The target was a Suppressor of forked domain-containing protein from Obtectomera.

Target sequence: MENRNGGRERAEALFEQVLAVYPARVDVCSTYVDMLVKNGDKEHVRQVMERMTSQTLPARKMKILYKKWIEVEERMGDHDQAEVIRQRAAQYMEKAKF

Starting nanobody, numbered sequentially along the chain: QVQLQESGGGVVGPGGSLRLACAFSGRTSSIYLIAWFRQTPGEERDFVAAITMSDGDASYGDFVEGRFTITRDNAKNTVNLQMNFLKPEDTADYYCAALARVSPGDFYVYWGQGTQVTVSS

A model of the two together, with the target as the first chain:
Amino acid sequence: MENRNGGRERAEALFEQVLAVYPARVDVCSTYVDMLVKNGDKEHVRQVMERMTSQTLPARKMKILYKKWIEVEERMGDHDQAEVIRQRAAQYMEKAKF
Amino acid sequence: QVQLQESGGGVVGPGGSLRLACAFSGRTSSIYLIAWFRQTPGEERDFVAAITMSDGDASYGDFVEGRFTITRDNAKNTVNLQMNFLKPEDTADYYCAALARVSPGDFYVYWGQGTQVTVSS
Repeated sequence: MENRNGGRERAEALFEQVLAVYPARVDVCSTYVDMLVKNGDKEHVRQVMERMTSQTLPARKMKILYKKWIEVEERMGDHDQAEVIRQRAAQYMEKAKF
Repeated sequence: QVQLQESGGGVVGPGGSLRLACAFSGRTSSIYLIAWFRQTPGEERDFVAAITMSDGDASYGDFVEGRFTITRDNAKNTVNLQMNFLKPEDTADYYCAALARVSPGDFYVYWGQGTQVTVSS
């Protein structure tokens, strides 16, 4: 119990360090968010996804991020928030076409 | 468990090169990525580089400025950091860390003991 709690906290710090300089790695972000969802840390999930989607990234990577965000909001049981994110994704896709 | 051992540190003049190695053993299939950090006394650890074990994709801290290259050697169970054009500012203890997947969504970090790099002016 002590090791798992300490190991999780250190893992979050390492993920944050990597993502601070590695923002284009949506697979790393997705892995980190899966850990946070398992830990029940809804606020942290949203903070990470907000930060990642606020960056200027290639459209393909942005689509992956929005798809992931919608998926995790639904896994956390927040269907209203998932719909808000779905609408943001649609607005992004409309702009990115042009 | 995962064990890490750094090697390859030493003393070099400005502009010189060193090659660090991070040897890993134990439950090595659990390793998601390996990262290098560095630390000077009294300061927090700085991120140097990371490599994802599944595809070998690499990332670097801004201060690296194209001078370092992280690579993996699956045959030797090592991750290497090639450091070129070294500056006095690169003087530090260099540590590798493994981010290992213990179970779905559960990760542990394992650290090596460090290897000293000294770039004398």

All structures were predicted, and every statement about binding rests on scoring their interfaces rather than on measurement.

## Trial 1

D57Y, D106S and Y108S were applied to the starting design, the first incumbent. D57 in CDR2 had formed a salt bridge with target R25, while in CDR3, D106 had paired with target K38 and Y108 had rested against target R4. The changes were predicted to impair binding severely and were dropped. The variant could not be placed reliably on the target. Losing two charge pairs and an aromatic contact at once was a plausible cause.

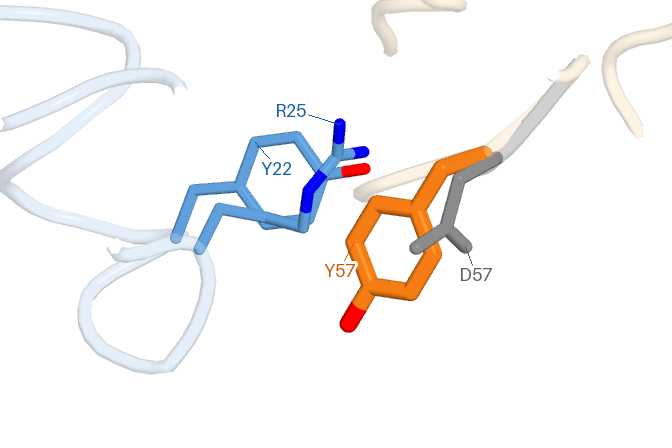
D57Y near target Y22 and R25, overlaid on the earlier pose, with the old side chain gray, the new one orange and target residues blue. These views use one predicted model apiece and draw its polar contacts as dashes; some don't hold up in repeat predictions, and the text doesn't count them.

## Trial 2

T52Q lengthened a CDR2 residue that had hydrogen-bonded to target R25. It was expected to reduce affinity and was not kept. Glutamine still bonded to R25, so the contacts did not explain the loss, although a more flexible chain may have paid more to hold the same bond.

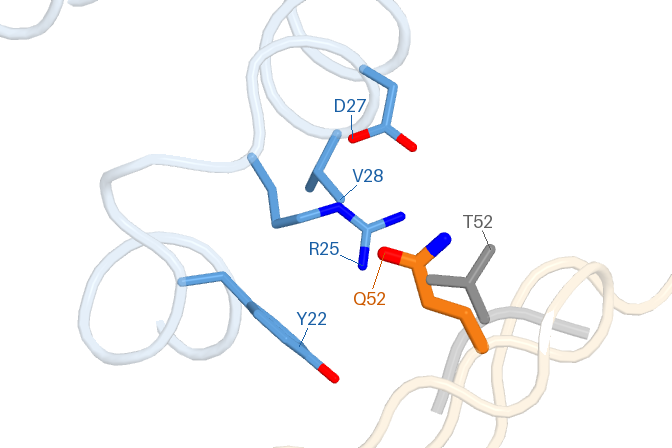
T52Q with target Y22, R25, D27 and V28.

## Trial 3

V109D altered a CDR3 residue lying against target R10 and A11. The variant was predicted to bind far more weakly, and V109 stayed. No dependable pose emerged. Aspartate might seem a natural partner for arginine, but the cost of shielding its charge from water beside A11 probably outweighed any attraction.

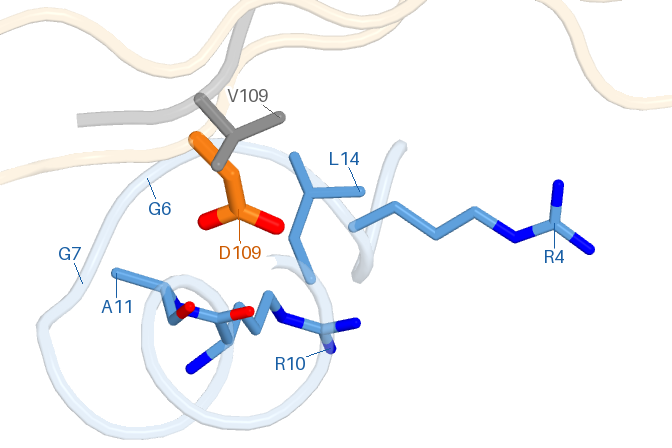
V109D with target R10, A11, L14 and their neighbors.

## Trial 4

F107L replaced the CDR3 ring that had nestled among target F15, T31 and M35. The change was predicted to be highly damaging and was discarded. The binder's position became uncertain. With the loop arranged as it was, leucine may have been too small to fill the ring's place, despite being hydrophobic too.

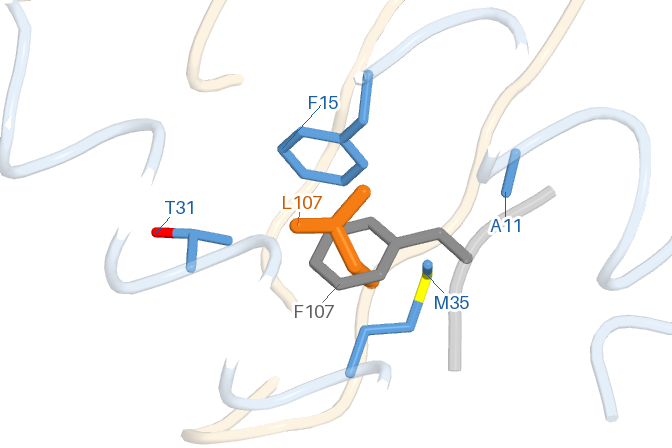
F107L with target A11, F15, T31 and M35.

## Trial 5

Y32Q and L33W in CDR1 were combined with L99F in CDR3. Y32 had touched target F15 and T31 and hydrogen-bonded to the latter, L33 had grazed target V18, and L99 had covered target A11, L14 and F15. Far inferior by the score, the variant left the incumbent in place. It had no trustworthy pose. Removing one ring while inserting two bulky ones nearby probably spoiled the fit to the target's helices.

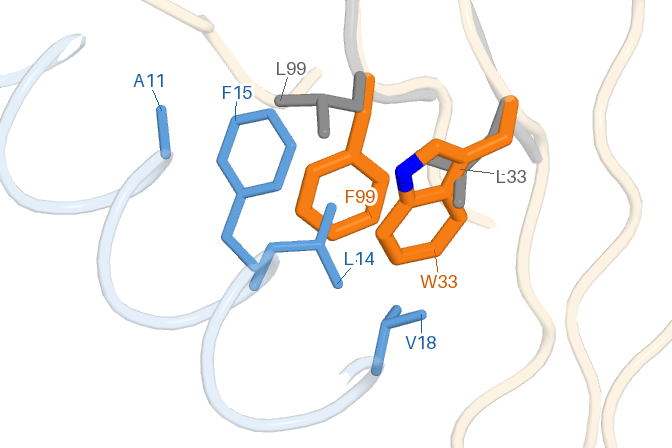
L99F and L33W overlaid on the earlier pose, with target A11, L14, F15 and V18.

## Trial 6

L33F, F107Y and V109K came next. L33 had only brushed target V18, F107 had met target F15, T31 and M35, and V109 had adjoined target R10 and A11. A steep fall in affinity was expected, and none was retained. The complex could not be modelled with confidence. A hydroxyl in a largely nonpolar site and a positive charge near target R10 were both possible liabilities.

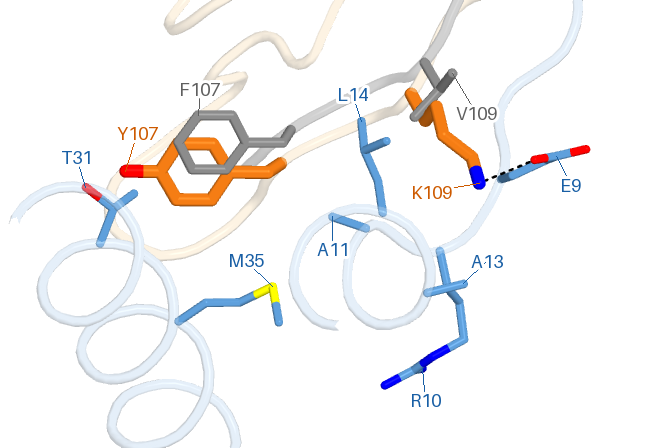
F107Y and V109K with target R10, A11, L14, T31 and M35.

## Trial 7

A50G removed the methyl group from a CDR2 residue in marginal contact with target V18. Binding was predicted to weaken, so alanine remained. No clear pose was found. So faint a contact hardly explained the result, but glycine may have loosened the local backbone.

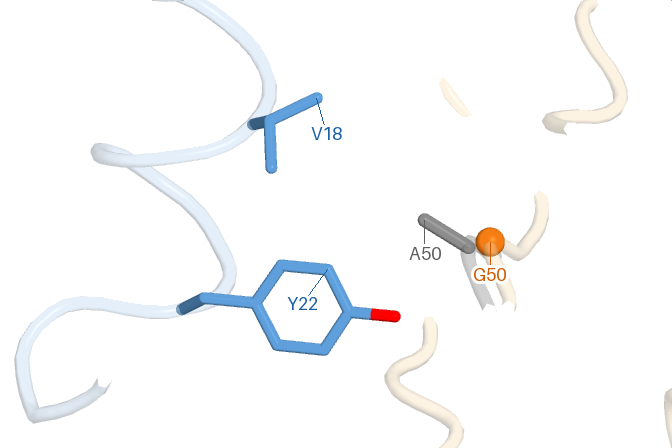
A50G with target V18 and Y22.

## Trial 8

Y32R, S103L and V109L were made together. Y32 had engaged target F15 and T31, S103 in CDR3 had just reached target K38, and V109 had sat by target R10 and A11. The set was predicted to be very damaging and was rejected. With no reliable placement, the cause stayed open, though exchanging a ring for a charge beside target F15 was one candidate.

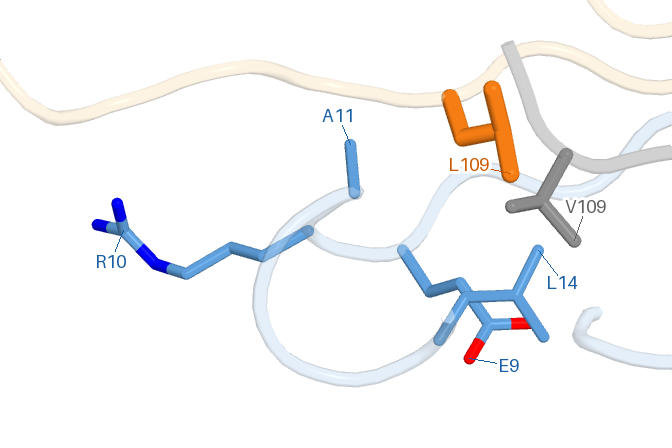
V109L with target E9, R10, A11 and L14.

## Trial 9

Y32L and V109M revisited the contacts with target F15 and T31 and with target R10 and A11, respectively. They were joined by P104D in CDR3, where the proline's backbone had hydrogen-bonded to target K38. Much weaker binding was predicted, and the starting design remained the incumbent. The pose was unresolved. Leucine could not supply tyrosine's hydrogen bond, and removing proline may have relaxed the loop, but neither effect was isolated.

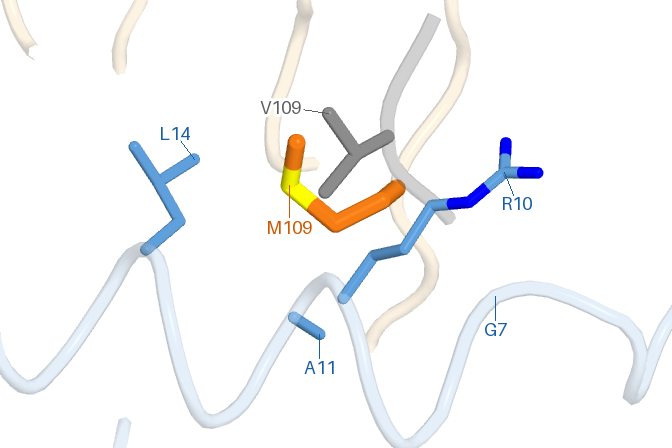
V109M with target G7, R10, A11 and L14.

## Trial 10

T52H exchanged the threonine bonded to target R25 for histidine. The change was predicted to improve binding, and the variant became the incumbent.

H52 lay against R25 and made a backbone hydrogen bond to target Y22. The binder's L33 and D57 gained contact with Y22, and A50 bonded to it through the backbone. D57 kept its salt bridge to R25 but lost close packing there, while a like-charge approach between binder D55 and target D27 disappeared. A flat, polar ring probably suited the arginine better than threonine or glutamine had, and helped CDR2 settle around this target loop.

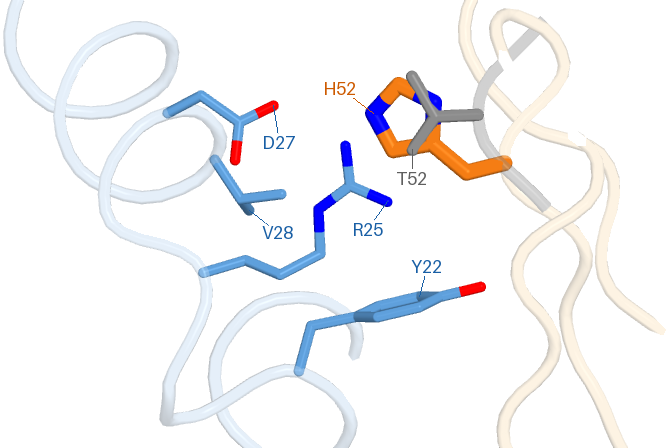
T52H with target Y22, R25, D27 and V28.

## Trial 11

A50P, V102R and F107L were added to the H52 design. The backbone of A50 had bonded to target Y22, V102 in CDR3 had had no lasting partner, and F107 had contacted target F15, T31 and M35. The combination was expected to reduce affinity sharply and was abandoned. No credible pose resulted. F107L had already been unfavorable alone, and proline, which lacks an amide hydrogen, may also have disturbed the bonding at position 50.

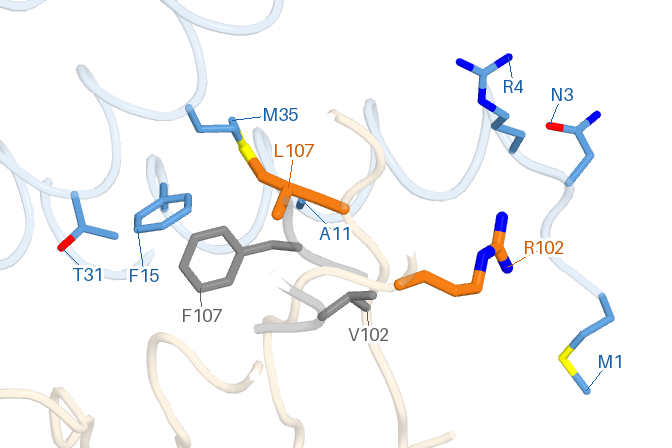
F107L and V102R with target R4, A11, F15, T31 and M35.

## Trial 12

L99I, V102T and F107D all fell in CDR3. L99 had covered target A11, L14 and F15, V102 had made no consistent contact, and F107 had occupied the site at target F15, T31 and M35. Together they were predicted to be advantageous, and all three joined H52 in the new incumbent.

The pose shifted. I99 met target L14, F15 and T31, T102 remained free, and D107 only skimmed target K38. Binder Y32 left target F15 for D27 and V28, hydrogen-bonding to the backbone of D27. H52 now bonded to target R25 and D27, while its backbone bond to Y22 and that of P104 to target K38 were lost.

The vacated surface was still covered, since binder Y108 now lay on target T31, D34 and M35, and V109 reached target F15. The gain therefore seemed to come from a rearranged interface, although this trial could not credit any one change.

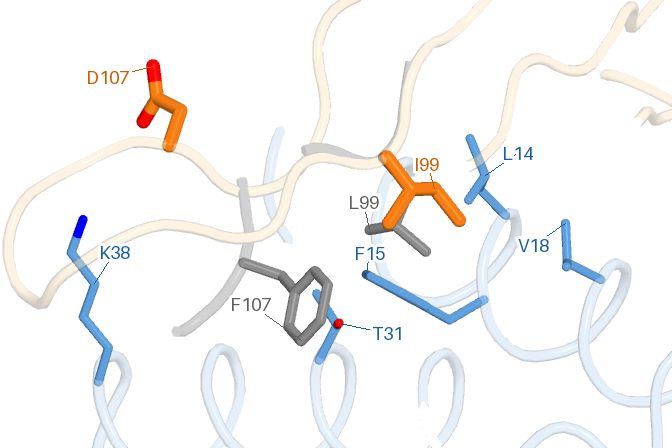
L99I and F107D with target L14, F15, V18, T31 and K38, the old binder overlaid on the new pose.

## Trial 13

H52F accompanied two reversions, I99L and D107F. H52 had bonded to target R25 and D27, I99 had touched target L14, F15 and T31, and D107 had lain at the edge of target K38. The variant was predicted to bind much more weakly, so the incumbent stood.

F52 contacted target V18, Y22, R25 and V28 without histidine's hydrogen bonds. L99 and F107 resumed their original contacts, and Y32 returned to target F15, giving up D27 and V28. The earlier arrangement appeared to have come back, now with less polar support from CDR2.

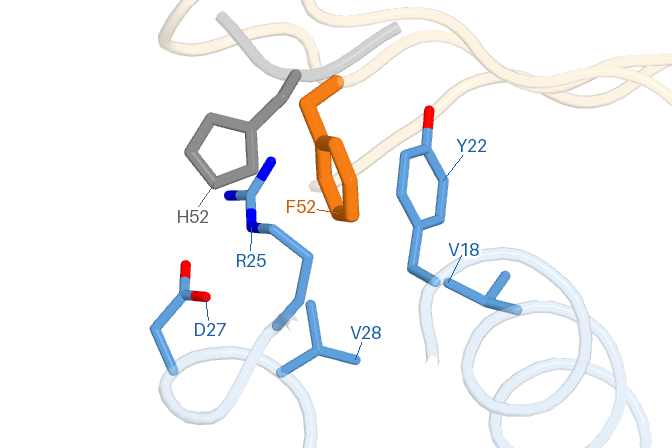
H52F with target V18, Y22, R25, D27 and V28.

## Trial 14

H52F and D107F were next paired with T102V. H52 had held target R25 and D27, D107 had scarcely met target K38, and T102 had had no regular partner. This set was predicted to impair binding greatly and was set aside.

F52 rested on target Y22, R25 and V28. F107 re-entered its old site and formed a main-chain hydrogen bond with target A11, and D106 gained a salt bridge to target K38. Yet the pose moved, and Y32 again lost target D27 and V28. Keeping I99 was apparently not enough to preserve the incumbent's arrangement.

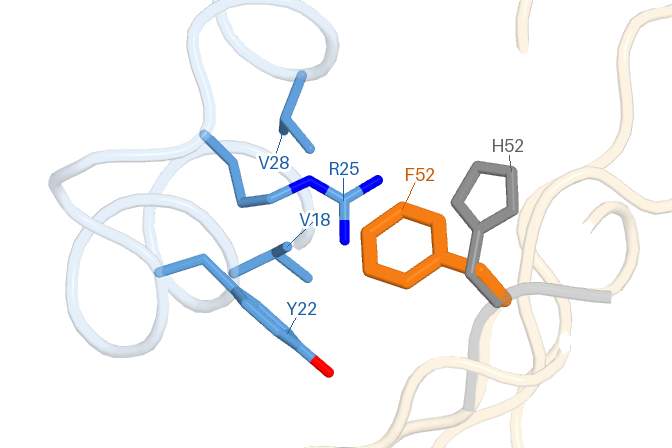
H52F with target V18, Y22, R25 and V28, the old binder overlaid on the new pose.

## Trial 15

H52F was tested alone, replacing the ring that had touched target R25 and bonded to R25 and D27. It was inferior by the score, and histidine was kept.

F52 lay against target Y22, R25 and V28, and binder A58 gained a backbone bond to Y22. Both histidine bonds vanished, along with packing by Y32 on target D27, L33 on target Y22 and framework F37 on target Q17. Ring shape alone seemed an incomplete match for this charged patch. The loss was smaller than in the two preceding trials, suggesting that their CDR3 changes had added to it.

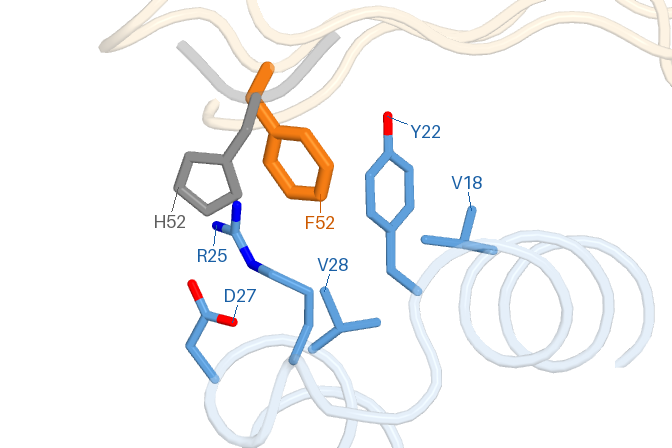
H52F with target V18, Y22, R25, D27 and V28.

## Trial 16

H52L put an aliphatic chain in place of the histidine bonded to target R25 and D27. A large drop in affinity was expected, and the incumbent was unchanged.

L52 touched only target Y22, and the binder shifted. Its R101 gained a hydrogen bond to target T31, but Y32 lost its bonds to both T31 and D27. Having neither a flat ring nor polar atoms, leucine probably could not hold R25, which phenylalanine had at least still touched.

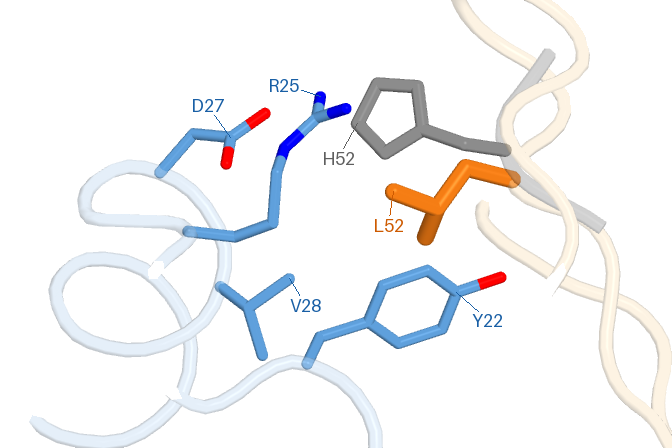
H52L with target Y22, R25, D27 and V28.

## Trial 17

P104S changed a CDR3 residue that no longer had any persistent target contact. It was predicted to be severely damaging, and proline was retained. The variant had no well-defined pose. Direct contacts offered no explanation, but proline restricts the backbone and may have held the loop in shape for its neighbors.

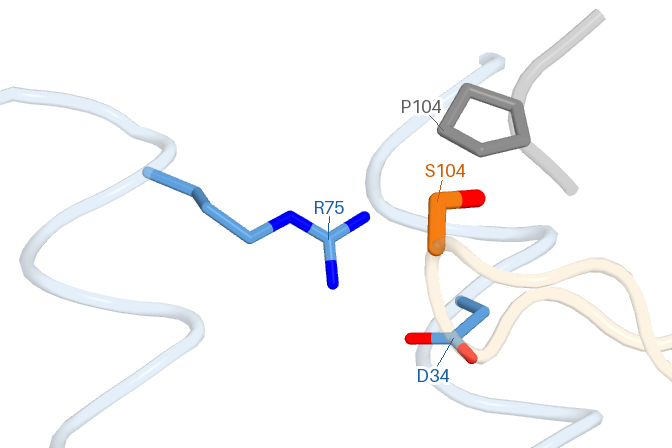
P104S overlaid on the earlier pose, with target D34 and R75.

## Trial 18

D107F alone restored phenylalanine where aspartate had made only glancing contact with target K38. Binding was predicted to be far weaker, so D107 stayed.

F107 regained target F15, T31 and M35 and made a main-chain bond with target A11. The pose shifted, restoring the backbone bonds from H52 to target Y22 and from P104 to target K38, while Y32 traded target D27 and V28 for F15. Phenylalanine thus made more contacts than aspartate in a design that fared worse. With I99 and T102 present, aspartate's value probably lay in leaving that surface to other residues and allowing the alternative pose.

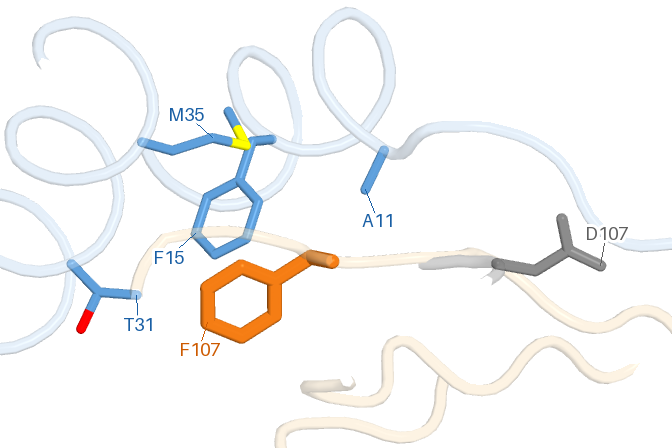
D107F with target A11, F15, T31 and M35, the old binder overlaid on the new pose.

## Trial 19

Y32F, D107E and Y108F were each chemically conservative. Y32 had contacted target D27, V28 and T31, bonding to T31 and the backbone of D27. D107 had grazed target K38, and Y108 had covered target T31, D34 and M35. The trio was predicted to impair binding heavily and was not adopted. No convincing pose was obtained. Loss of the Y32 hydroxyl was a reasonable suspect, though the other two changes could not be excluded.

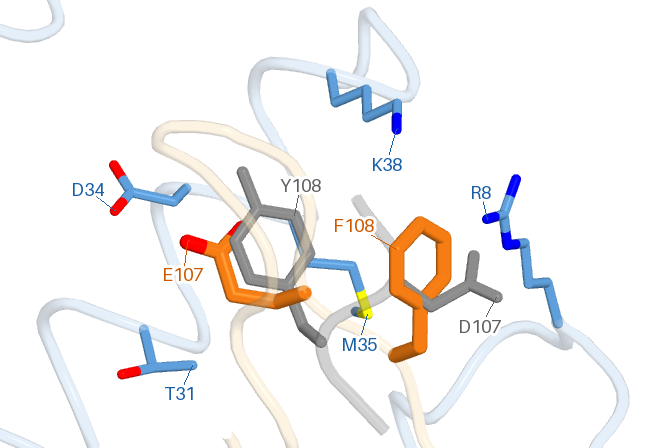
Y108F and D107E with target R8, T31, D34, M35 and K38.

## What the predictions favored

The best design came from trial 12 and carried T52H, L99I, V102T and F107D. It was predicted to bind far more tightly than the starting nanobody, with moderate confidence in the modelled interface.

Final sequence: QVQLQESGGGVVGPGGSLRLACAFSGRTSSIYLIAWFRQTPGEERDFVAAIHMSDGDASYGDFVEGRFTITRDNAKNTVNLQMNFLKPEDTADYYCAAIARTSPGDDYVYWGQGTQVTVSS

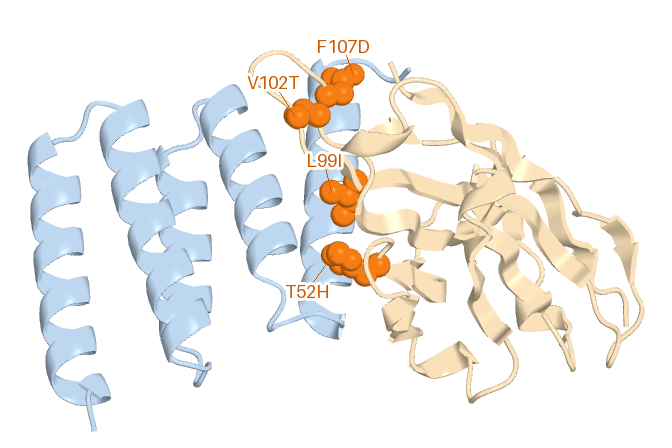
The final complex, with the target pale blue, the binder pale orange and side chains differing from the start as orange spheres.

On the target's helices, the predictions favored nonpolar cover. Binder I99 and V109 shared the patch around target L14 and F15, and Y108 covered target T31, D34 and M35. Y32 supplied both a ring and hydrogen bonds at target D27 and T31. The framework residues F37, F47 and W111 extended the contact along target R10, L14, Q17 and V21.

Around target Y22, R25 and D27, the preference was for polar chemistry. Histidine, both flat and able to hydrogen-bond, did best of the residues tried at binder position 52. D55 and D57 paired with R25, while the backbones of A50 and D57 bonded to Y22. At the other edge, the backbones of binder G105 and D106 held target K38.

The predictions argued against a purely hydrophobic residue at position 52, glycine at 50, serine in place of P104 and aspartate at 109. Position 107 depended on context: phenylalanine beat leucine in the starting design, but aspartate beat phenylalanine once CDR3 had been remodelled. In that final arrangement, the favored choice was a small, polar residue at 107 that left the hydrophobic surface to its neighbors.